# Refining a nanobody against a Cytophagia nucleotidyltransferase domain-containing protein

Target sequence: MTDVQAIIELAKDKLVAVYHPLAIYLFGSYAWGEPNKYSDLDFMIIVNDEDELERPESYRGYEALFGLKMATDLLINRKSDFIKRSLHRSTLHYKIYKEGIKLYGDI

Starting nanobody: QVQLQESGGGLVQPGGSLRLSCAASGSVSSIRITGWYRQPPGKQREWVATIFKGGITRYADSVKGRFAISRDNAKNTVYLQMNDLKPEDTAVYYCNAMAPGGTSWGQGTQVTVSS

Backbone model:
């Protein structure tokens, strides 16, 4: 069995090194639900509006996490877009902002 | 913020039982993940068990079948029931909690298994 908290921390460190982000949130079942052995670790990575991002934005993140003992799902948003969407109660962004686990940084 | 206080450690003979408590205060409704870790003498801290919001549990292989993690929401307390204790279970036991505001750790409670 795997120490999920250690994997979350390791993934966070790797994603910080790749994206130099303003913030990272953990969301989804490990943050607010009932995870099972098939559940992904879900990360929202928030970057500066001015950052140059290669497309698809998540590719370098998945490369950095290669070999991690758990499956991951990565979302990358620019700060202004994340904040704008998070103001609307029906969005995933609202739920991430309110109920996600902030692993790194501030926005 | 979340504050954690461990209790329930002590000296016990091999084959005995102890129940550790991790009492949470502060923003306790925000806690998503609670874990138990231990640090044996002269060794690195190692993972023991985890309970997630919603009640799903996971265990390190070395304790599976002997230890049980549980939560009492009315008391804001997570328990580690330790049965069939062995000398190698001797360690300082720590709890931690992950919440939107970050991770909090308790101060630890000593468990000594010796004849």
């Amino acid at each position: 069995m795997t120490d999920v908290q250690a994997i979350i921390e390791l993934a966070k460190d790797k994603l910080v090194a790749v994206y130099h982000p303003l913030a990272i949130y953990l969301f989804g079942s490990y943050a607010w639900g009932e995870p099972n052995k098939y559940s992904d670790l879900d990360f929202m990575i928030i970057v500066n509006d001015e950052d140059e991002l290669e497309r698809p934005e998540s590719y370098r993140g998945y490369e950095a996490l290669f070999g991690l003992k758990m499956a991951t799902d990565l979302l990358i948003n620019r700060k202004s877009d994340f904040i704008k969407r998070s103001l609307h109660r029906s969005t995933l962004h609202y739920k991430i902002y309110k109920e996600g686990i902030k692993l790194y940084g501030d926005i | 913020q979340v504050q954690l206080q461990e209790s329930g450690g002590g000296l016990v003979q091999p084959g005995g039982s102890l129940r550790l408590s991790c009492a949470a205060s502060g923003s306790v409704s925000s806690i998503r993940i609670t874990g138990w870790y231990r640090q044996p003498p002269g060794k690195q801290r190692e993972w023991v068990a985890t309970i997630f919001k919603g009640g799903i549990t996971r265990y390190a292989d070395s304790v599976k079948g002997r230890f049980a993690i549980s939560r009492d929401n009315a008391k804001n307390t997570v328990y580690l029931q330790m049965n069939d204790l062995k000398p190698e279970d001797t360690a300082v036991y720590y709890c931690n909690a992950m919440a939107p505001g970050g991770t909090s750790w308790g101060q630890g409670t000593q468990v000594t298994v010796s004849s």

The site on this Cytophagia protein has three parts: the N-terminal stretch around D3 and Q5, a helix and loop from Y30 to N36, and a segment from K98 to L103 that ends in a strand. The starting nanobody meets it with all three CDRs and with framework residues Y37 and W47. Numbering runs sequentially along each chain and follows no antibody scheme.

Every structure and effect described here comes from a model's prediction and assessment of the interface, and none is measured. Each mutant is built from and compared with the reference, the best design so far, which at first is the starting nanobody.

## 1. I56R and N96D

The nanobody's I56, in CDR2, rests against target E34, and its N96, in CDR3, hydrogen-bonds to target Q5. This mutant makes them arginine and aspartate.

Predicted binding is reduced, so the reference stays. The model cannot place the mutant reliably, which leaves no contacts to interpret, and neither replacement can be blamed alone.

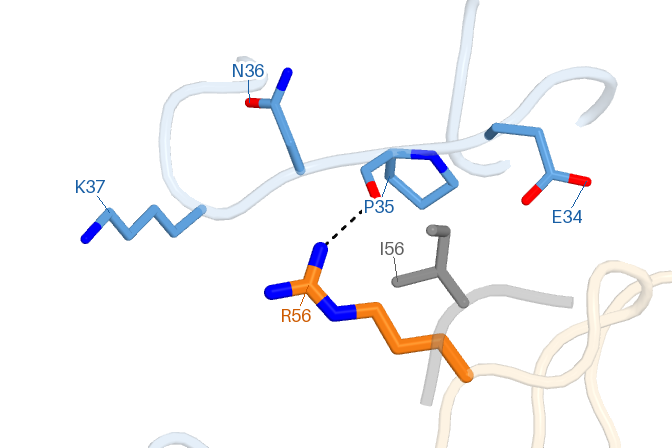
I56R is shown with the old side chain in gray, the new one in orange, and target E34, P35, N36 and K37 in blue. The close-ups each come from a single predicted structure, whose polar contacts are dashed; some don't hold up in repeat predictions, and the text doesn't count them.

## 2. I56G

Glycine replaces the same isoleucine, removing the side chain that lies against target E34.

The mutant is predicted to bind better and becomes the reference. G56 makes no lasting contact, and the nanobody's Y37 loses its hydrogen bond to target Q5. The contacts therefore do not explain the gain, though glycine may let CDR2 settle more comfortably.

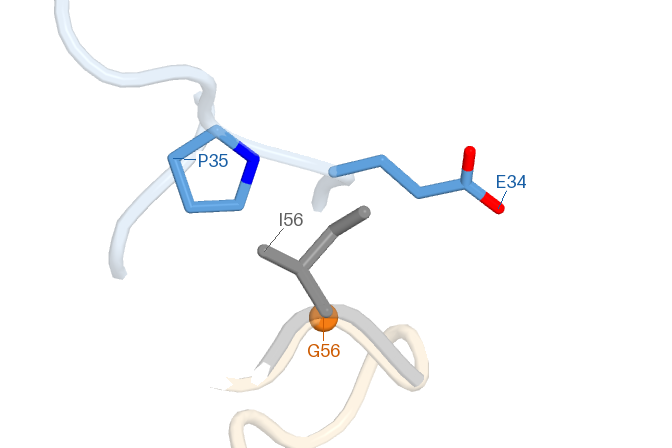
I56G appears beside target E34 and P35.

## 3. A99S

In CDR3, A99 only grazes target I101. Serine adds a hydroxyl to this small side chain.

Predicted binding is essentially unchanged, and the reference keeps alanine. S99 makes the same faint contact, while the nanobody's M98 gains packing against target I8. The hydroxyl apparently finds no partner.

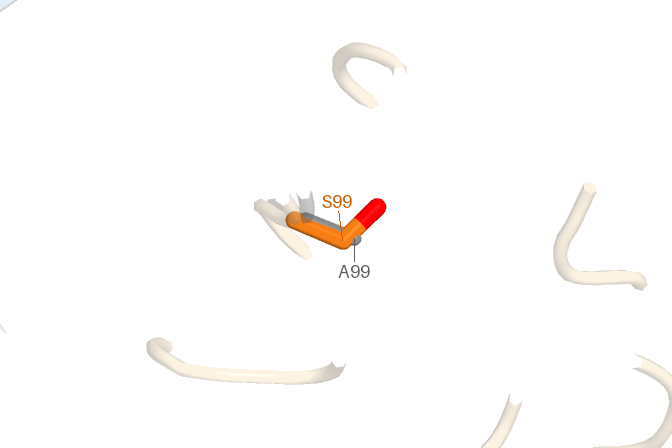
A99S is shown with no target residue near enough to draw.

## 4. F52Y

The ring of F52, in CDR2, sits against target V4, Y30 and P35. Tyrosine keeps the ring and adds a hydroxyl at its tip.

This mutant is predicted to bind worse and is set aside. No dependable arrangement of the complex emerges. One possibility is that a polar tip is awkward to accommodate in this largely nonpolar patch, at least in this reference.

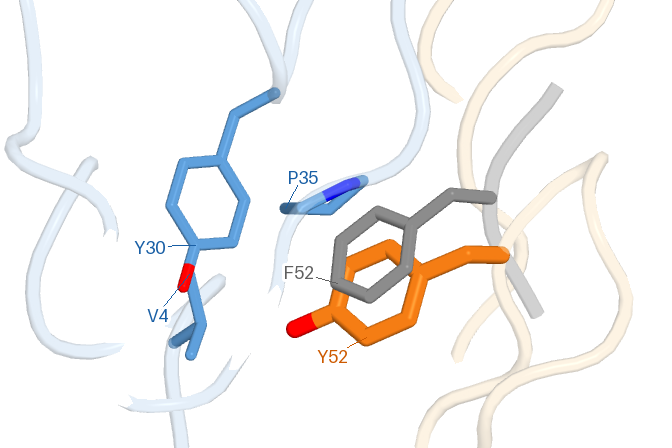
F52Y is drawn with target V4, Y30 and P35.

## 5. I33R

In CDR1, I33 lies against target Q5 and I101. The replacement is arginine, which is long and positively charged.

Predicted binding is greatly reduced, and isoleucine stays. The model finds no convincing placement for the mutant. A plausible reading is that a space suited to a compact hydrocarbon cannot take the extra length and charge.

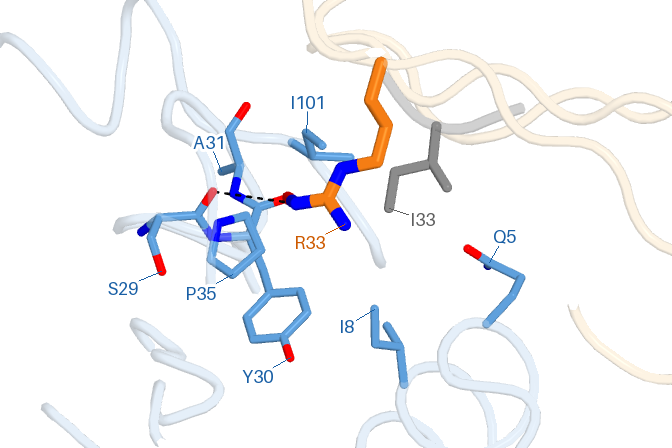
I33R is shown among target residues including Q5, I8, Y30 and I101.

## 6. I33V

Valine now takes the place of I33 against target Q5 and I101. It is nonpolar and branched like isoleucine, but one carbon smaller.

The mutant is predicted to bind far worse and is dropped. Again its position on the target is uncertain. Nonpolar character alone seems insufficient, and the site may need the full reach of isoleucine.

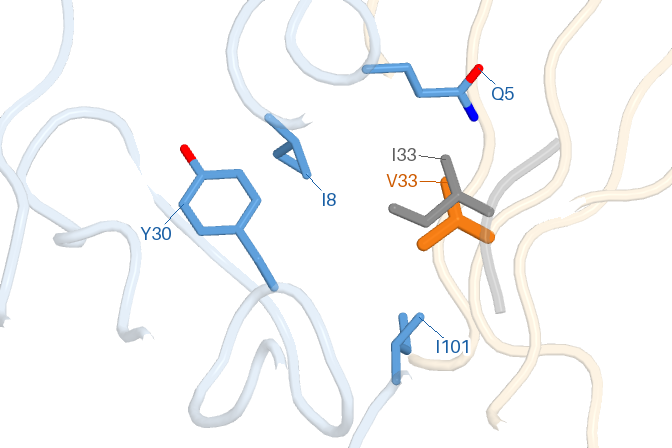
I33V appears with target Q5, I8, Y30 and I101.

## 7. P100T

The nanobody's P100, in CDR3, only brushes target G100 and K102 in the reference. Threonine replaces it.

Predicted binding is greatly improved, and P100T joins I56G in the reference. T100 rests against target E99 and G100 and forms a hydrogen bond between its backbone and that of target K102. Further hydrogen bonds link the nanobody's Y37 to target Q5, and its G54 and D61 to the backbones of target G33 and M1, respectively.

Proline restricts the backbone and lacks an amide hydrogen. Replacing it probably helps CDR3 lie along the target strand, with effects that spread across the interface.

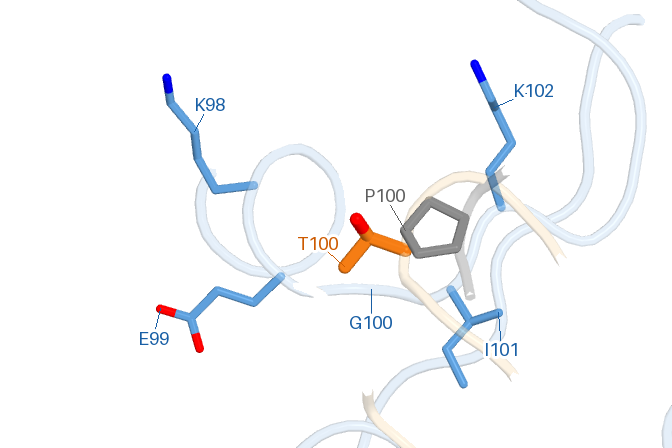
P100T is shown beside the target segment from K98 to K102.

## 8. F52Y and K53L

Two CDR2 neighbors change together. F52, which contacts target V4, Y30 and P35, becomes tyrosine, and K53, which just reaches target G33, becomes leucine.

Predicted binding is about the same, so neither is kept. Y52 retains target Y30 and P35 but loses V4, while L53 leans on target W32. The nanobody also loses hydrogen bonds from R32 to target A31 and from Y37 to target Q5, along with M98's contact with target I8.

Leucine may offset a cost of tyrosine. However, the reference has also changed since F52Y was tried alone, so that credit is uncertain.

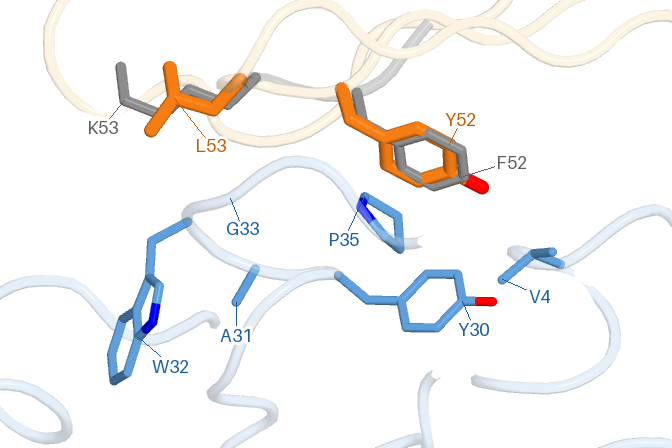
F52Y and K53L are drawn with target residues including V4, Y30, W32, G33 and P35.

## 9. R58Y

In CDR2, R58 hydrogen-bonds to target Y30. Tyrosine exchanges its flexible, charged side chain for a neutral aromatic one.

Predicted binding is sharply reduced, and arginine remains. Y58 bonds to the backbone of target N36 instead, while the nanobody's R32 and M98 lose their packing against target E99 and I101, respectively. The new bond seems a poor substitute, and these distant losses suggest that the nanobody shifts.

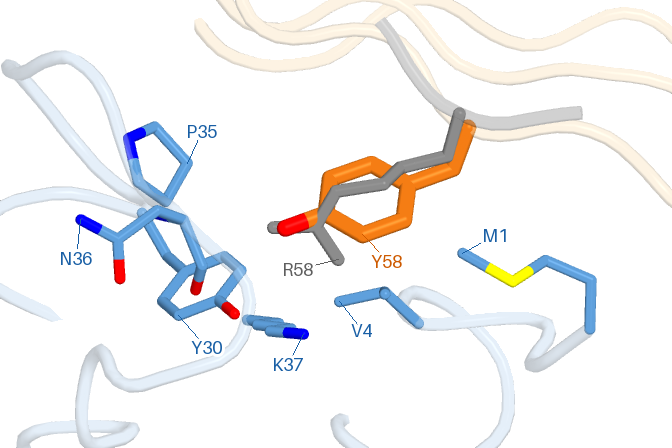
R58Y appears near target residues including V4, Y30, P35 and N36.

## 10. R58L and N96Y

Leucine replaces R58, which hydrogen-bonds to target Y30, and tyrosine replaces N96, which hydrogen-bonds to target Q5.

The mutant is predicted to bind much worse and is discarded. L58 merely skims target T2 and V4, and Y96 lies against Q5 without the hydrogen bond. The nanobody's I33 also loses Q5, and its R32 and D61 lose bonds to the target backbone. Giving up polar contacts is a likely cause, but each replacement's share is unknown.

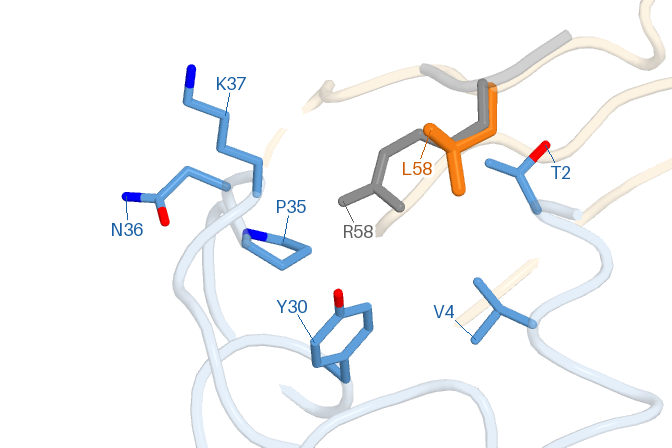
R58L is shown with target residues including T2, V4 and Y30.

## 11. I33L and R58K

Both replacements are conservative. I33, against target Q5 and I101, becomes its isomer leucine, and R58, bonded to target Y30, becomes lysine, which is also positive.

Predicted binding is greatly reduced, leaving the reference as it is. L33 makes only glancing contact with target Y30 and I101, and K58 rests on target V4 without bonding to Y30. Shape may matter more than chemical class here, although the two effects cannot be separated.

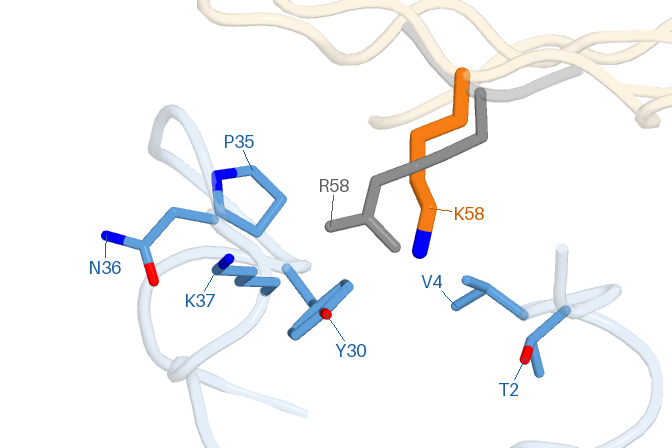
R58K is drawn among target residues including V4, Y30 and P35.

## 12. R58V

Valine, short and nonpolar, replaces the nanobody's R58, the hydrogen-bond partner of target Y30.

The prediction is for far worse binding, so valine is not kept. V58 scarcely reaches target M1 and T2. Every mutant at this position loses the bond to Y30, suggesting that this reference benefits from arginine's length and guanidinium group.

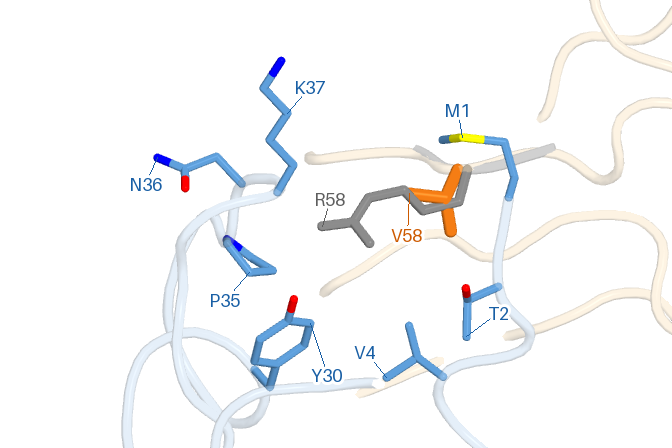
R58V appears with target residues including M1, T2 and Y30.

## 13. R32G

In CDR1, R32 hydrogen-bonds to the backbones of target A31 and E99 and lies against both, as well as I101. Glycine removes the whole side chain.

Predicted binding is roughly unchanged, and the reference stands. G32 keeps only a trace of contact with I101. The nanobody's Y37 and D61 lose bonds to target Q5 and M1, and its M98 leaves target I101. In exchange, its T50 bonds to Q5, while its T100 and G101 add packing and a backbone bond, respectively, with target K102. These gains may balance the losses.

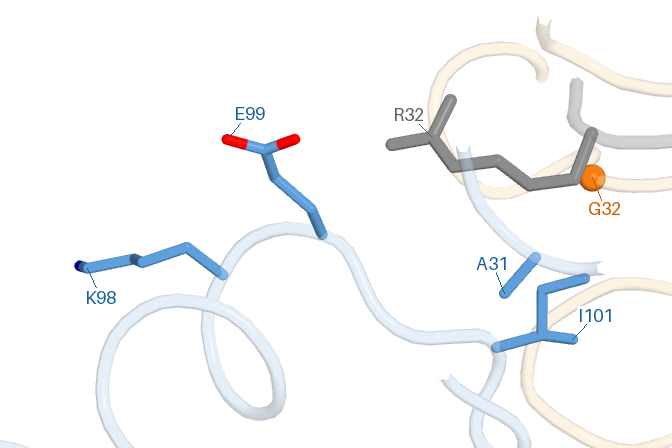
R32G is shown beside target A31, K98, E99 and I101.

## 14. R32G and A99S

This mutant pairs glycine at R32, which contacts target A31, E99 and I101, with serine at A99, which lightly touches target I101.

It is predicted to bind far better, and both replacements enter the reference. G32 only brushes A31 and I101, and the backbone bond with target K102 moves from the nanobody's T100 to S99. Its I33 gains contact with target Y30, its K53 with target W32, and its G35 backbone bonds to target Q5. The bonds from R58 to target Y30 and from D61 to target M1 disappear.

Removing the bulky arginine may let the serine-bearing loop realign along the strand. R32G alone does not give this gain, but A99S alone was tried only before P100T, so it is unproven that both are needed.

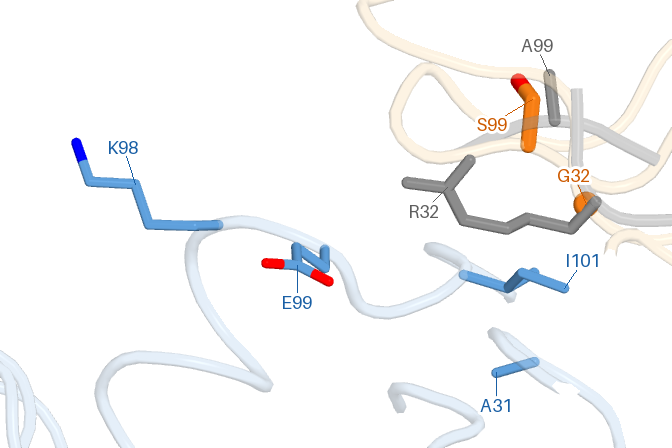
R32G and A99S are drawn with target A31, K98, E99 and I101.

## 15. G35I

G35, in CDR1, hydrogen-bonds to target Q5 through its backbone. Isoleucine adds a branched side chain there.

Predicted binding is strongly reduced, and glycine stays. The nanobody's I35 and Y37 now press against Q5, but the backbone bonds to Q5 from positions 35 and 96 are gone. So are I33's contact with Q5 and Y37's packing against target D3. The added bulk probably crowds the glutamine out of its niche.

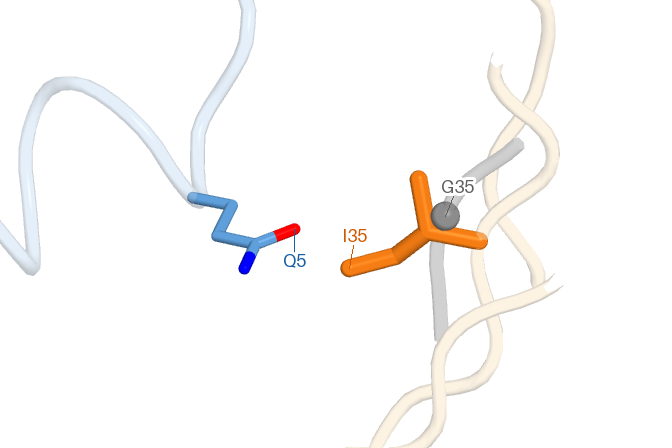
G35I appears next to target Q5.

## 16. N96H

The nanobody's N96 hydrogen-bonds to target Q5 through both backbone and side chain. Histidine exchanges its amide for an imidazole ring.

The mutant is predicted to bind about as well, and the reference keeps asparagine. H96 preserves both kinds of bond, and the nanobody's T103 gains contact with target L103. Histidine can also donate and accept hydrogen bonds, which likely lets it fill the same role.

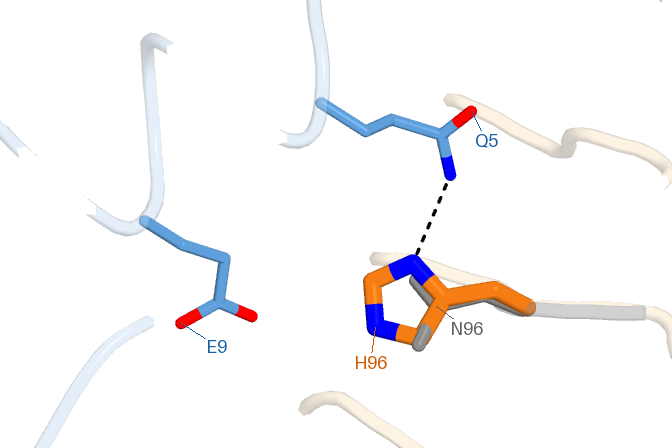
N96H is shown with target Q5 and E9.

## The resulting design and what the target favors

The best design carries R32G, I56G, A99S and P100T. It is predicted to bind far better than the starting nanobody, and its interface is modelled with confidence.

Final nanobody: QVQLQESGGGLVQPGGSLRLSCAASGSVSSIGITGWYRQPPGKQREWVATIFKGGGTRYADSVKGRFAISRDNAKNTVYLQMNDLKPEDTAVYYCNAMSTGGTSWGQGTQVTVSS

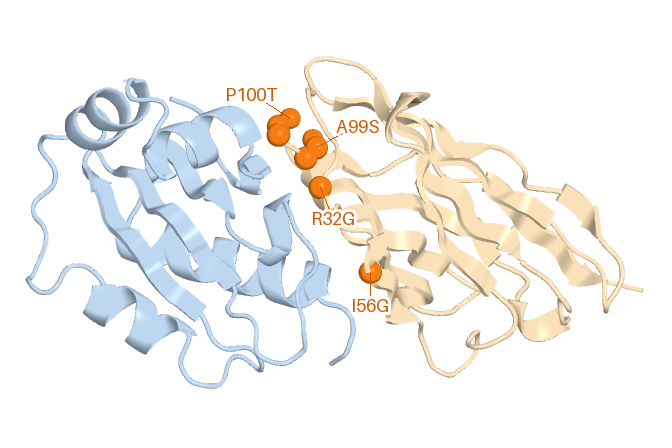
The whole final complex shows the target in pale blue and the nanobody in pale orange, with side chains that differ from the start as orange spheres.

The predictions favor a binder that surrounds target Q5 with hydrogen-bond partners and leaves it room. On the nanobody, that means Y37, glycine at 35, and asparagine or histidine at 96. Nonpolar packing comes from I33 against target Q5, Y30 and I101, F52 against target V4, Y30 and P35, W47 near the target's N-terminus, and M98 between its first helix and the strand at I101.

They also favor backbone pairing of CDR3 with target K102, best achieved here with serine at 99 and threonine at 100, alongside glycine at 32. Position 56 needs no side chain. Arginine remains the best-supported choice at 58, although its bond to target Y30 is absent from the final model and its alternatives were tried only in an earlier reference.

The predictions argue against bulk at nanobody position 35, proline at 100, tyrosine alone at 52, and even a small departure from isoleucine at 33.